Study Notes: Minibinder Mutations Against an AP2-like Integrase N-terminal Domain

The target is the AP2-like integrase N-terminal domain-containing protein from Bacillota, possibly one domain of it: MSAYKDKTQGTWYVSFRYVDWTGKKTQKLKRGFKTKKEALNYEKEFIRKTAADMKMEMNSFIQIYFE
The starting design is a 91-residue minibinder: SRAERRAKAEEAASIAAELTILVNQYTKEAIRRVRRLLRKLKQLIKDLKRMNTDGSPKMMQFIRNLRRIAKQARDRLKKMEAAIAAADANQ

A model of the two together, with the target as the first chain:
């Protein structure tokens, strides 16, 4: 569970780790969501994009290296 | 062969992307699939290194990136397993 309530602001935020295509672990923090659901959806979509970017970056390398 | 090396690199890229998604799911099914994919990725990494006979630095960097991704997925797998064990203990 990566979504948390910011009681001072009355909003929600997500804080989670992800790995990019070079294998570097990075922390992502995003604040200001009205609801927990919106915060969790942001994380879900971010992870899906990260995976797609990883595959795209690696396939781009493969195309260049083998051509 | 060059075609075989390319196919193995493509399979490794697909596995790396799938691991990125799976390590954020806290189910026993995700744990089993992550374990299987990590075994496949480990073998693909060994194959790519063995087949990199010209010692290409760019291919070695690609292999190093795959090793880093595999390590992070293994570390995450331990957290997935711990979370499931904690949930089971609370039942």
């Amino acid at each position: 569970m990566s979504a948390y309530k910011d009681k001072t602001q009355g909003t929600w935020y997500v804080s989670f780790r992800y790995v990019d295509w070079t294998g570097k672990k990075t922390q992502k923090l995003k604040r200001g969501f009205k609801t927990k659901k919106e915060a969790l959806n942001y994380e879900k979509e971010f992870i899906r994009k990260t995976a797609a970017d990883m595959k795209m970056e690696m396939n781009s390398f493969i195309q260049i290296y083998f051509e | 062969s060059r075609a075989e090396r390319r196919a193995k690199a493509e399979e490794a890229a697909s596995i790396a992307a799938e691991l990125t998604i799976l390590v954020n799911q806290y189910t026993k099914e995700a744990i089993r699939r992550v374990r299987r994919l990590l075994r496949k990725l480990k073998q693909l990494i060994k194959d790519l290194k063995r087949m990199n006979t010209d010692g290409s630095p760019k291919m070695m960097q690609f292999i190093r990136n795959l090793r880093r991704i595999a390590k992070q997925a293994r570390d995450r797998l331990k957290k997935m397993e711990a979370a499931i064990a904690a949930a089971d203990a609370n039942q």
Every structure and every outcome below is computed, not measured: the effects are read from predicted models judged at the binding interface.

Problem: The parent sequence is always the best design so far, here the starting design. Two mutations in binder helix 1 are made together, R2L and A17K. R2 lies against the target's F66, and its side chain hydrogen-bonds to the backbone of Y65 and F66. A17 touches the target's A51. What happens to predicted binding?

Solution: The design is predicted to bind far worse, so the parent sequence stands. L2 still touches F66 but has no hydrogen bond, and K17 reaches A51, A52 and K55. Leucine cannot replace arginine's polar contacts, and K17 meets a like charge in K55; either may contribute.

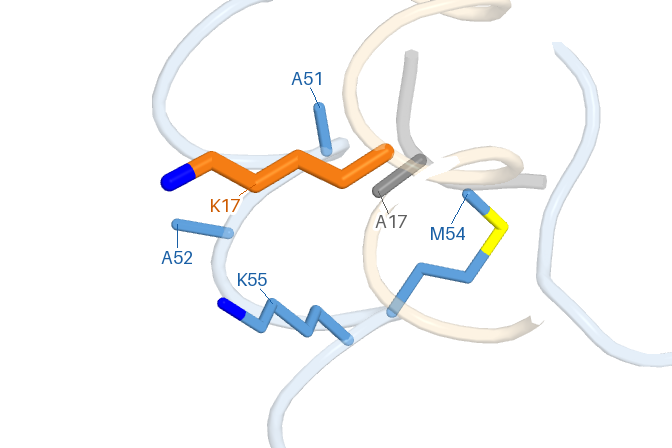
A17K with the target's A51, A52, M54 and K55; the old side chain is gray, the new one orange and the target's residues blue. Dashes in these pictures mark polar contacts in a single prediction; some don't hold up in repeat predictions, and the text doesn't count them.

Problem: I21K and N65Q are tried together. I21, in helix 1, touches the target's A51; N65, in helix 3, sits against the target's T22. Does longer, more polar chemistry help?

Solution: This design is predicted to bind worse and is dropped. K21 still meets A51, while Q65 makes only faint contact with W21 and T22. A likely factor is the charge that lysine brings to a small, nonpolar neighbor.

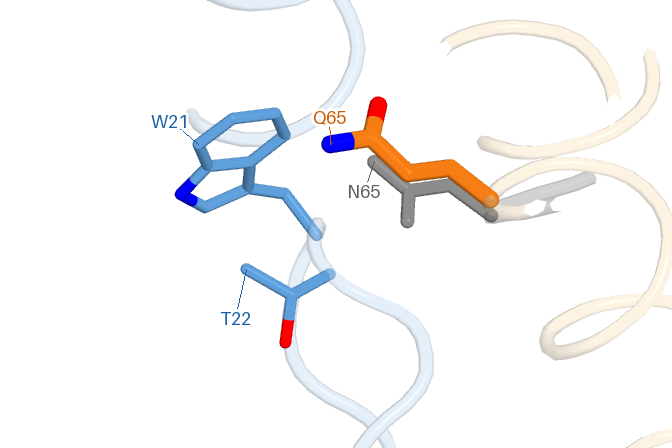
N65Q beside the target's W21 and T22.

Problem: A17V enlarges a small helix 1 residue that touches the target's A51. R68W, in helix 3, replaces an arginine that lies on G23 and hydrogen-bonds through its side chain to the backbone of T22. Is more nonpolar bulk an advantage?

Solution: Worse binding is predicted, and the parent sequence is kept. V17 gains M54 and K55 alongside A51, yet W68 keeps only G23. The lost hydrogen bond probably matters, although the pair cannot separate the two effects.

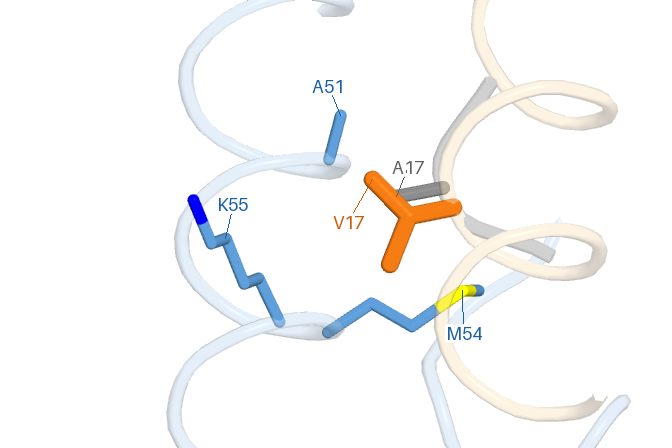
A17V with the target's A51, M54 and K55.

Problem: Both R2T and R6Y fall near the start of helix 1. R2 contacts the target's F66 and hydrogen-bonds to the backbone of Y65 and F66; R6 rests on I62 and F66. Can a small polar residue and an aromatic one take over?

Solution: They are predicted to bind worse as a pair, so neither is carried forward. T2 touches F66 without a hydrogen bond, and Y6 keeps both of R6's neighbors. Threonine's shorter side chain may be the weak point.

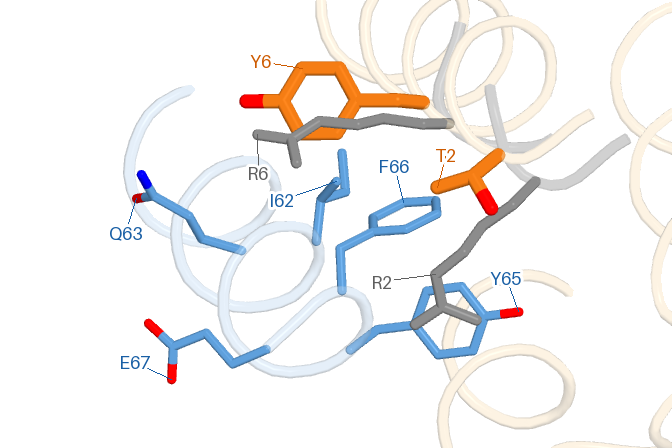
R6Y and R2T with the target's I62, Q63, Y65, F66 and E67.

Problem: R2K keeps the positive charge at position 2, where arginine contacts F66 and hydrogen-bonds to the backbone of the target's Y65 and F66. K58E reverses the charge at a helix 3 residue lying on F61. Which way does the prediction move?

Solution: Hardly at all: the design is predicted to bind about as well as the parent sequence, which remains in place. K2 retains F66 and the hydrogen bond to its backbone, and E58 still touches F61. Lysine's similar length and charge plausibly let it stand in for arginine.

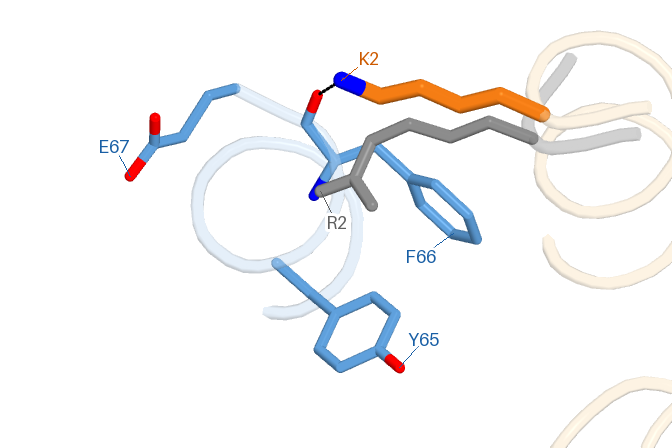
R2K near the target's Y65, F66 and E67.

Problem: In helix 1, A13M puts a long side chain where alanine touches the target's M58, and N24D adds a negative charge where asparagine touches I47. Do the extra reach and charge pay off?

Solution: No; binding is predicted to be far worse, and both mutations are discarded. M13 touches K55, M58, N59 and I62, but D24 loses I47 and lies near E43, a like charge. That repulsion may contribute, though a crowding cost from M13 cannot be excluded.

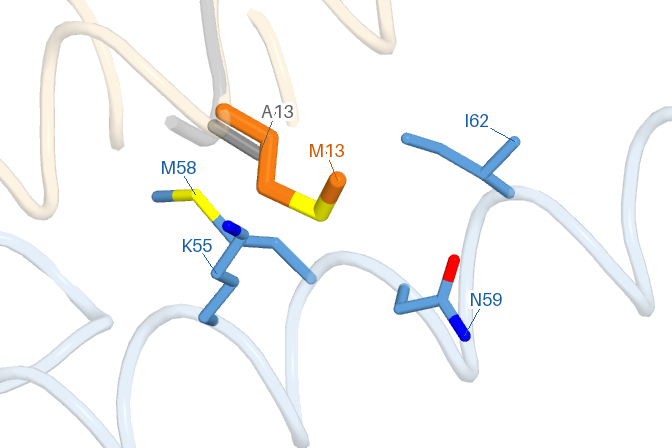
A13M with the target's K55, M58, N59 and I62.

Problem: M59A and F62G trim two large helix 3 side chains. M59 contacts the target's F61, Y65 and F66, and F62 contacts M58, F61 and I62. How much depends on them?

Solution: A great deal, it seems, since the design is predicted to bind far worse. The parent sequence is retained. The model no longer places either residue reliably against the target. Losing two big nonpolar side chains from a greasy patch is the likely reason, with their shares unknown.

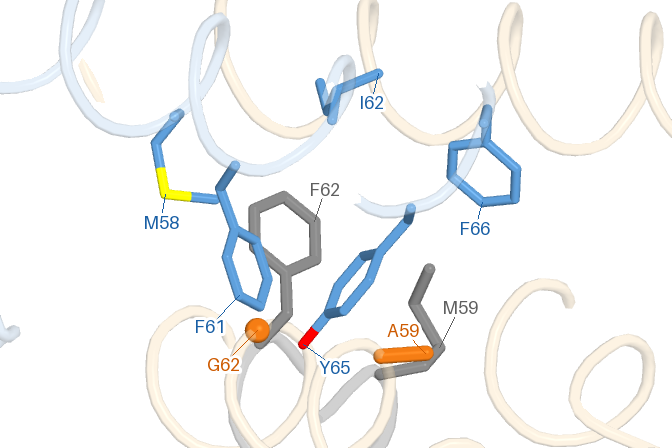
M59A and F62G with the target's M58, F61, I62, Y65 and F66.

Problem: R2A removes the side chain that touches F66 and hydrogen-bonds to the backbone of the target's Y65 and F66. Q72L, in helix 3, makes a residue that lies on V19 and K25 nonpolar. What is the combined effect?

Solution: Far worse binding is predicted, leaving the parent sequence unchanged. A2 has only a trace of contact with F66, whereas L72 still meets V19 and K25. The loss of arginine's polar and contact roles is the likelier cause, but it was not tested alone.

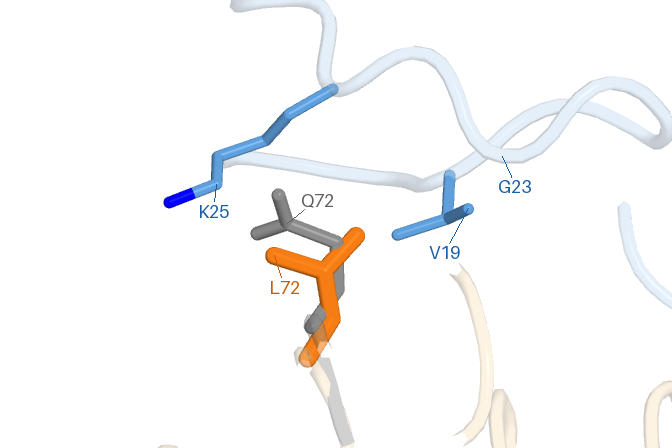
Q72L with the target's V19, G23 and K25.

Problem: Two helix 3 mutations are combined: K58Q, where lysine touches the target's F61, and L66A, where leucine touches M58. Does either side chain need its size or charge?

Solution: The pair is predicted to bind worse and goes no further. Q58 stays on F61, but A66 has no steady contact with the target. Alanine is probably too small to replace leucine's nonpolar surface.

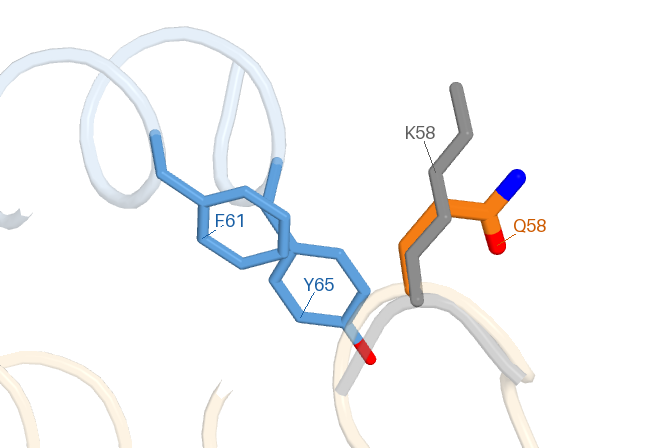
K58Q with the target's F61 and Y65.

Problem: R5M and E10Y remove two charges from helix 1. R5 lies on the target's F66 and E10 on I62. Would less charged side chains suit these neighbors?

Solution: Yes, in the model: the design is predicted to bind better, and both mutations enter the parent sequence. M5 still contacts F66, and Y10 touches N59 as well as I62. Nonpolar and aromatic surface probably suits this patch, though the credit cannot be divided. R2 now hydrogen-bonds only to the backbone of Y65.

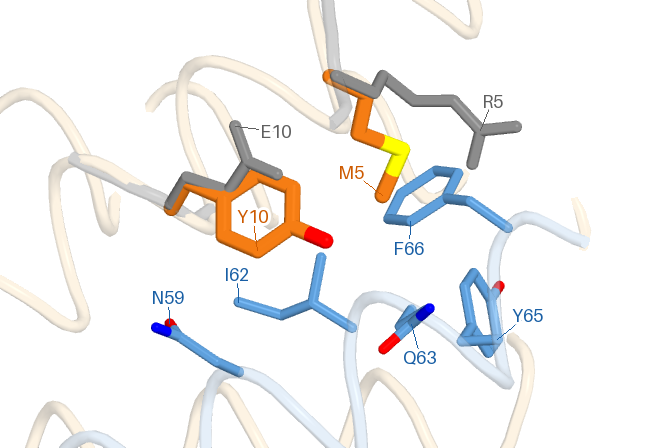
E10Y and R5M with the target's N59, I62, Q63, Y65 and F66.

Problem: Two tyrosines are introduced, I21Y in helix 1 and R68Y in helix 3. I21 touches the target's A51; R68 rests on G23 and hydrogen-bonds to the backbone of T22. Can tyrosine serve in both places?

Solution: Evidently not as a pair, for this design is predicted to bind worse and the parent sequence stays. Y21 only grazes I47 and A51, and Y68 touches G23 without the hydrogen bond to T22. Losing that polar link may again be costly.

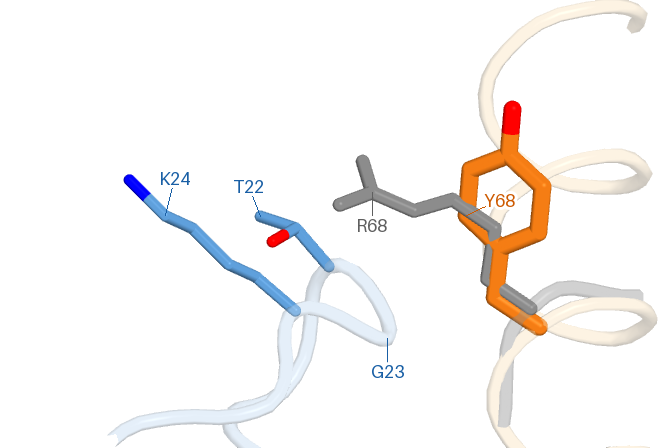
R68Y with the target's T22, G23 and K24.

Problem: R2Y and M5F put two aromatic residues near the start of helix 1. R2 contacts F66 and hydrogen-bonds to the backbone of the target's Y65; M5 also contacts F66. Is more aromatic surface useful here?

Solution: There is no clear change; the design is predicted to bind about equally well, and the mutations are not adopted. Y2 touches F66 and hydrogen-bonds to its backbone, while F5 remains on F66. Tyrosine, both polar and aromatic, plausibly covers arginine's two roles.

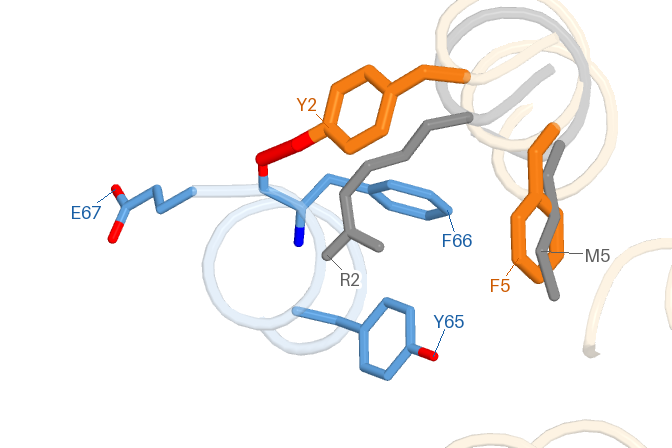
R2Y and M5F with the target's Y65, F66 and E67.

Problem: N24V makes a helix 1 residue that touches the target's I47 nonpolar. R68F replaces the helix 3 arginine that contacts G23 and hydrogen-bonds to the backbone of T22. What should follow?

Solution: Binding is predicted to be worse, and the parent sequence holds. V24 has slight contact with I47; F68 gains V19 and keeps G23. Phenylalanine's side chain cannot hydrogen-bond to T22, which may outweigh the added contact.

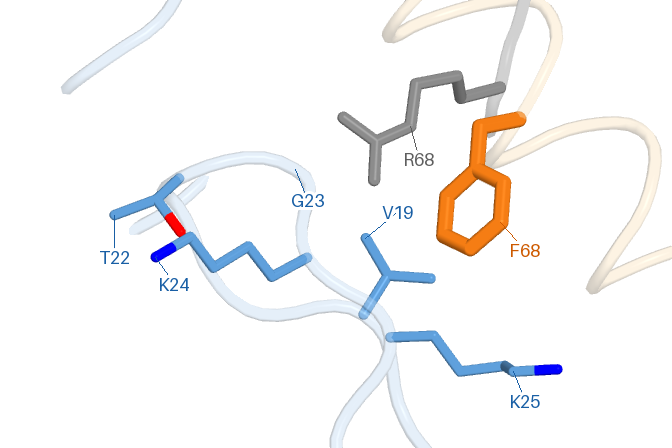
R68F with the target's V19, T22, G23, K24 and K25.

Problem: In helix 3, M59F swaps one large nonpolar residue for another against the target's F61, Y65 and F66, while N65T shortens a polar residue on T22. Are these swaps harmless?

Solution: Apparently not: the design is predicted to bind worse and is set aside. F59 and T65 keep all the listed neighbors of the residues they replace, so the contacts do not explain the result.

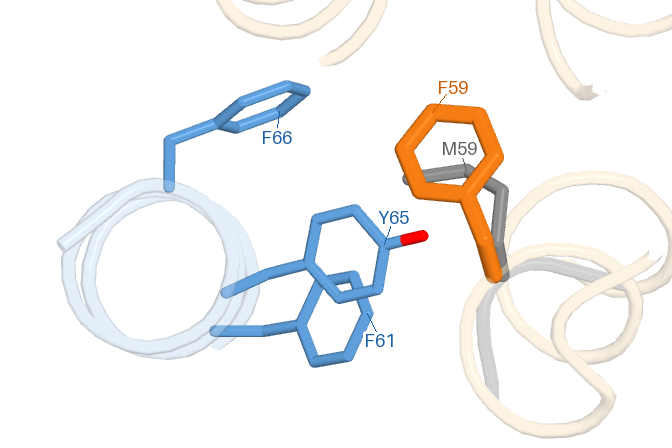
M59F with the target's F61, Y65 and F66.

Problem: T20Q lengthens a helix 1 residue that touches the target's A51. Q72F places an aromatic ring in helix 3 where glutamine touches V19 and K25. Do they reach more of the target?

Solution: They do, and the design is predicted to bind better; both mutations join the parent sequence. Q20 meets Y18, A51 and M54 and hydrogen-bonds to the backbone of V19. F72 spans R17, Y18, V19 and K25. Greater side-chain size likely helps, but the shares are unresolved.

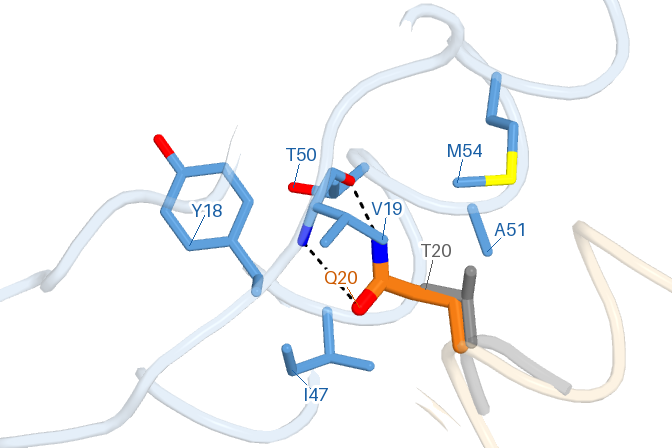
T20Q with the target's Y18, V19, I47, T50, A51 and M54.

Problem: Y10E and Q20T return two helix 1 positions to their starting residues. Y10 touches the target's N59 and I62; Q20 touches Y18, A51 and M54 and hydrogen-bonds to the backbone of V19. What is lost?

Solution: Little, by this estimate: predicted binding is about the same, and the parent sequence keeps Y10 and Q20. E10 touches only I62, and T20 only M54. The contacts shrink without a clear penalty, so they do not explain the result.

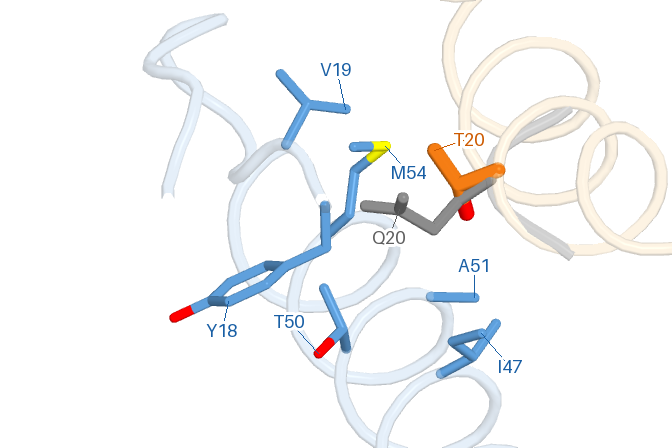
Q20T with the target's Y18, V19, I47, T50, A51 and M54.

The best design overall carries R5M, E10Y, T20Q and Q72F, and is predicted to bind far better than the starting design: SRAEMRAKAYEAASIAAELQILVNQYTKEAIRRVRRLLRKLKQLIKDLKRMNTDGSPKMMQFIRNLRRIAKFARDRLKKMEAAIAAADANQ

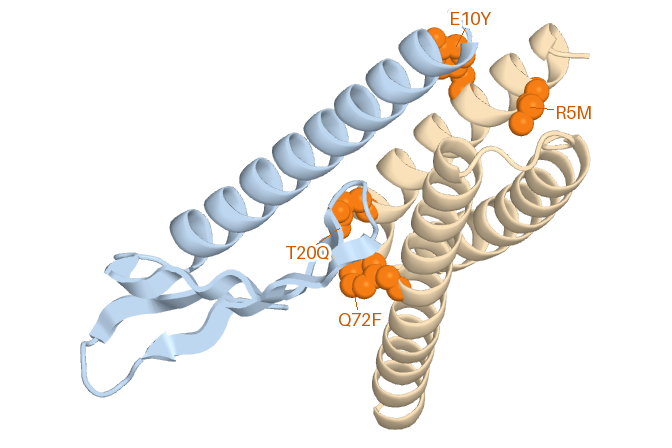
The whole final complex, with the target pale blue, the binder pale orange and the side chains that differ from the start as orange spheres.

What does this target want from a binder? The predictions favor nonpolar side chains on its greasy patch of M58, F61, I62, Y65 and F66. M59, F62 and L66 serve there, and the paired trials that cut them to alanine or glycine fare worse. M5 and Y10 suit the same patch, but returning Y10 to glutamate alongside Q20T costs little, so tyrosine's own value is unsure.

Position 2 favors a side chain that both touches F66 and hydrogen-bonds to the nearby backbone. Arginine, lysine and tyrosine manage this; leucine, threonine and alanine do not, and appear only in worse designs. At position 68, arginine is favored for its link to the backbone of T22, since tryptophan, tyrosine and phenylalanine all lose it in worse designs. Position 72 seems to suit phenylalanine, which reaches R17, Y18, V19 and K25, though it was tested only with T20Q.

The predictions advise against lysine at position 17 near K55, aspartate at position 24 near E43, and casual changes at I21 or N65. Because every trial paired two mutations, these remain leads to test singly, not settled rules.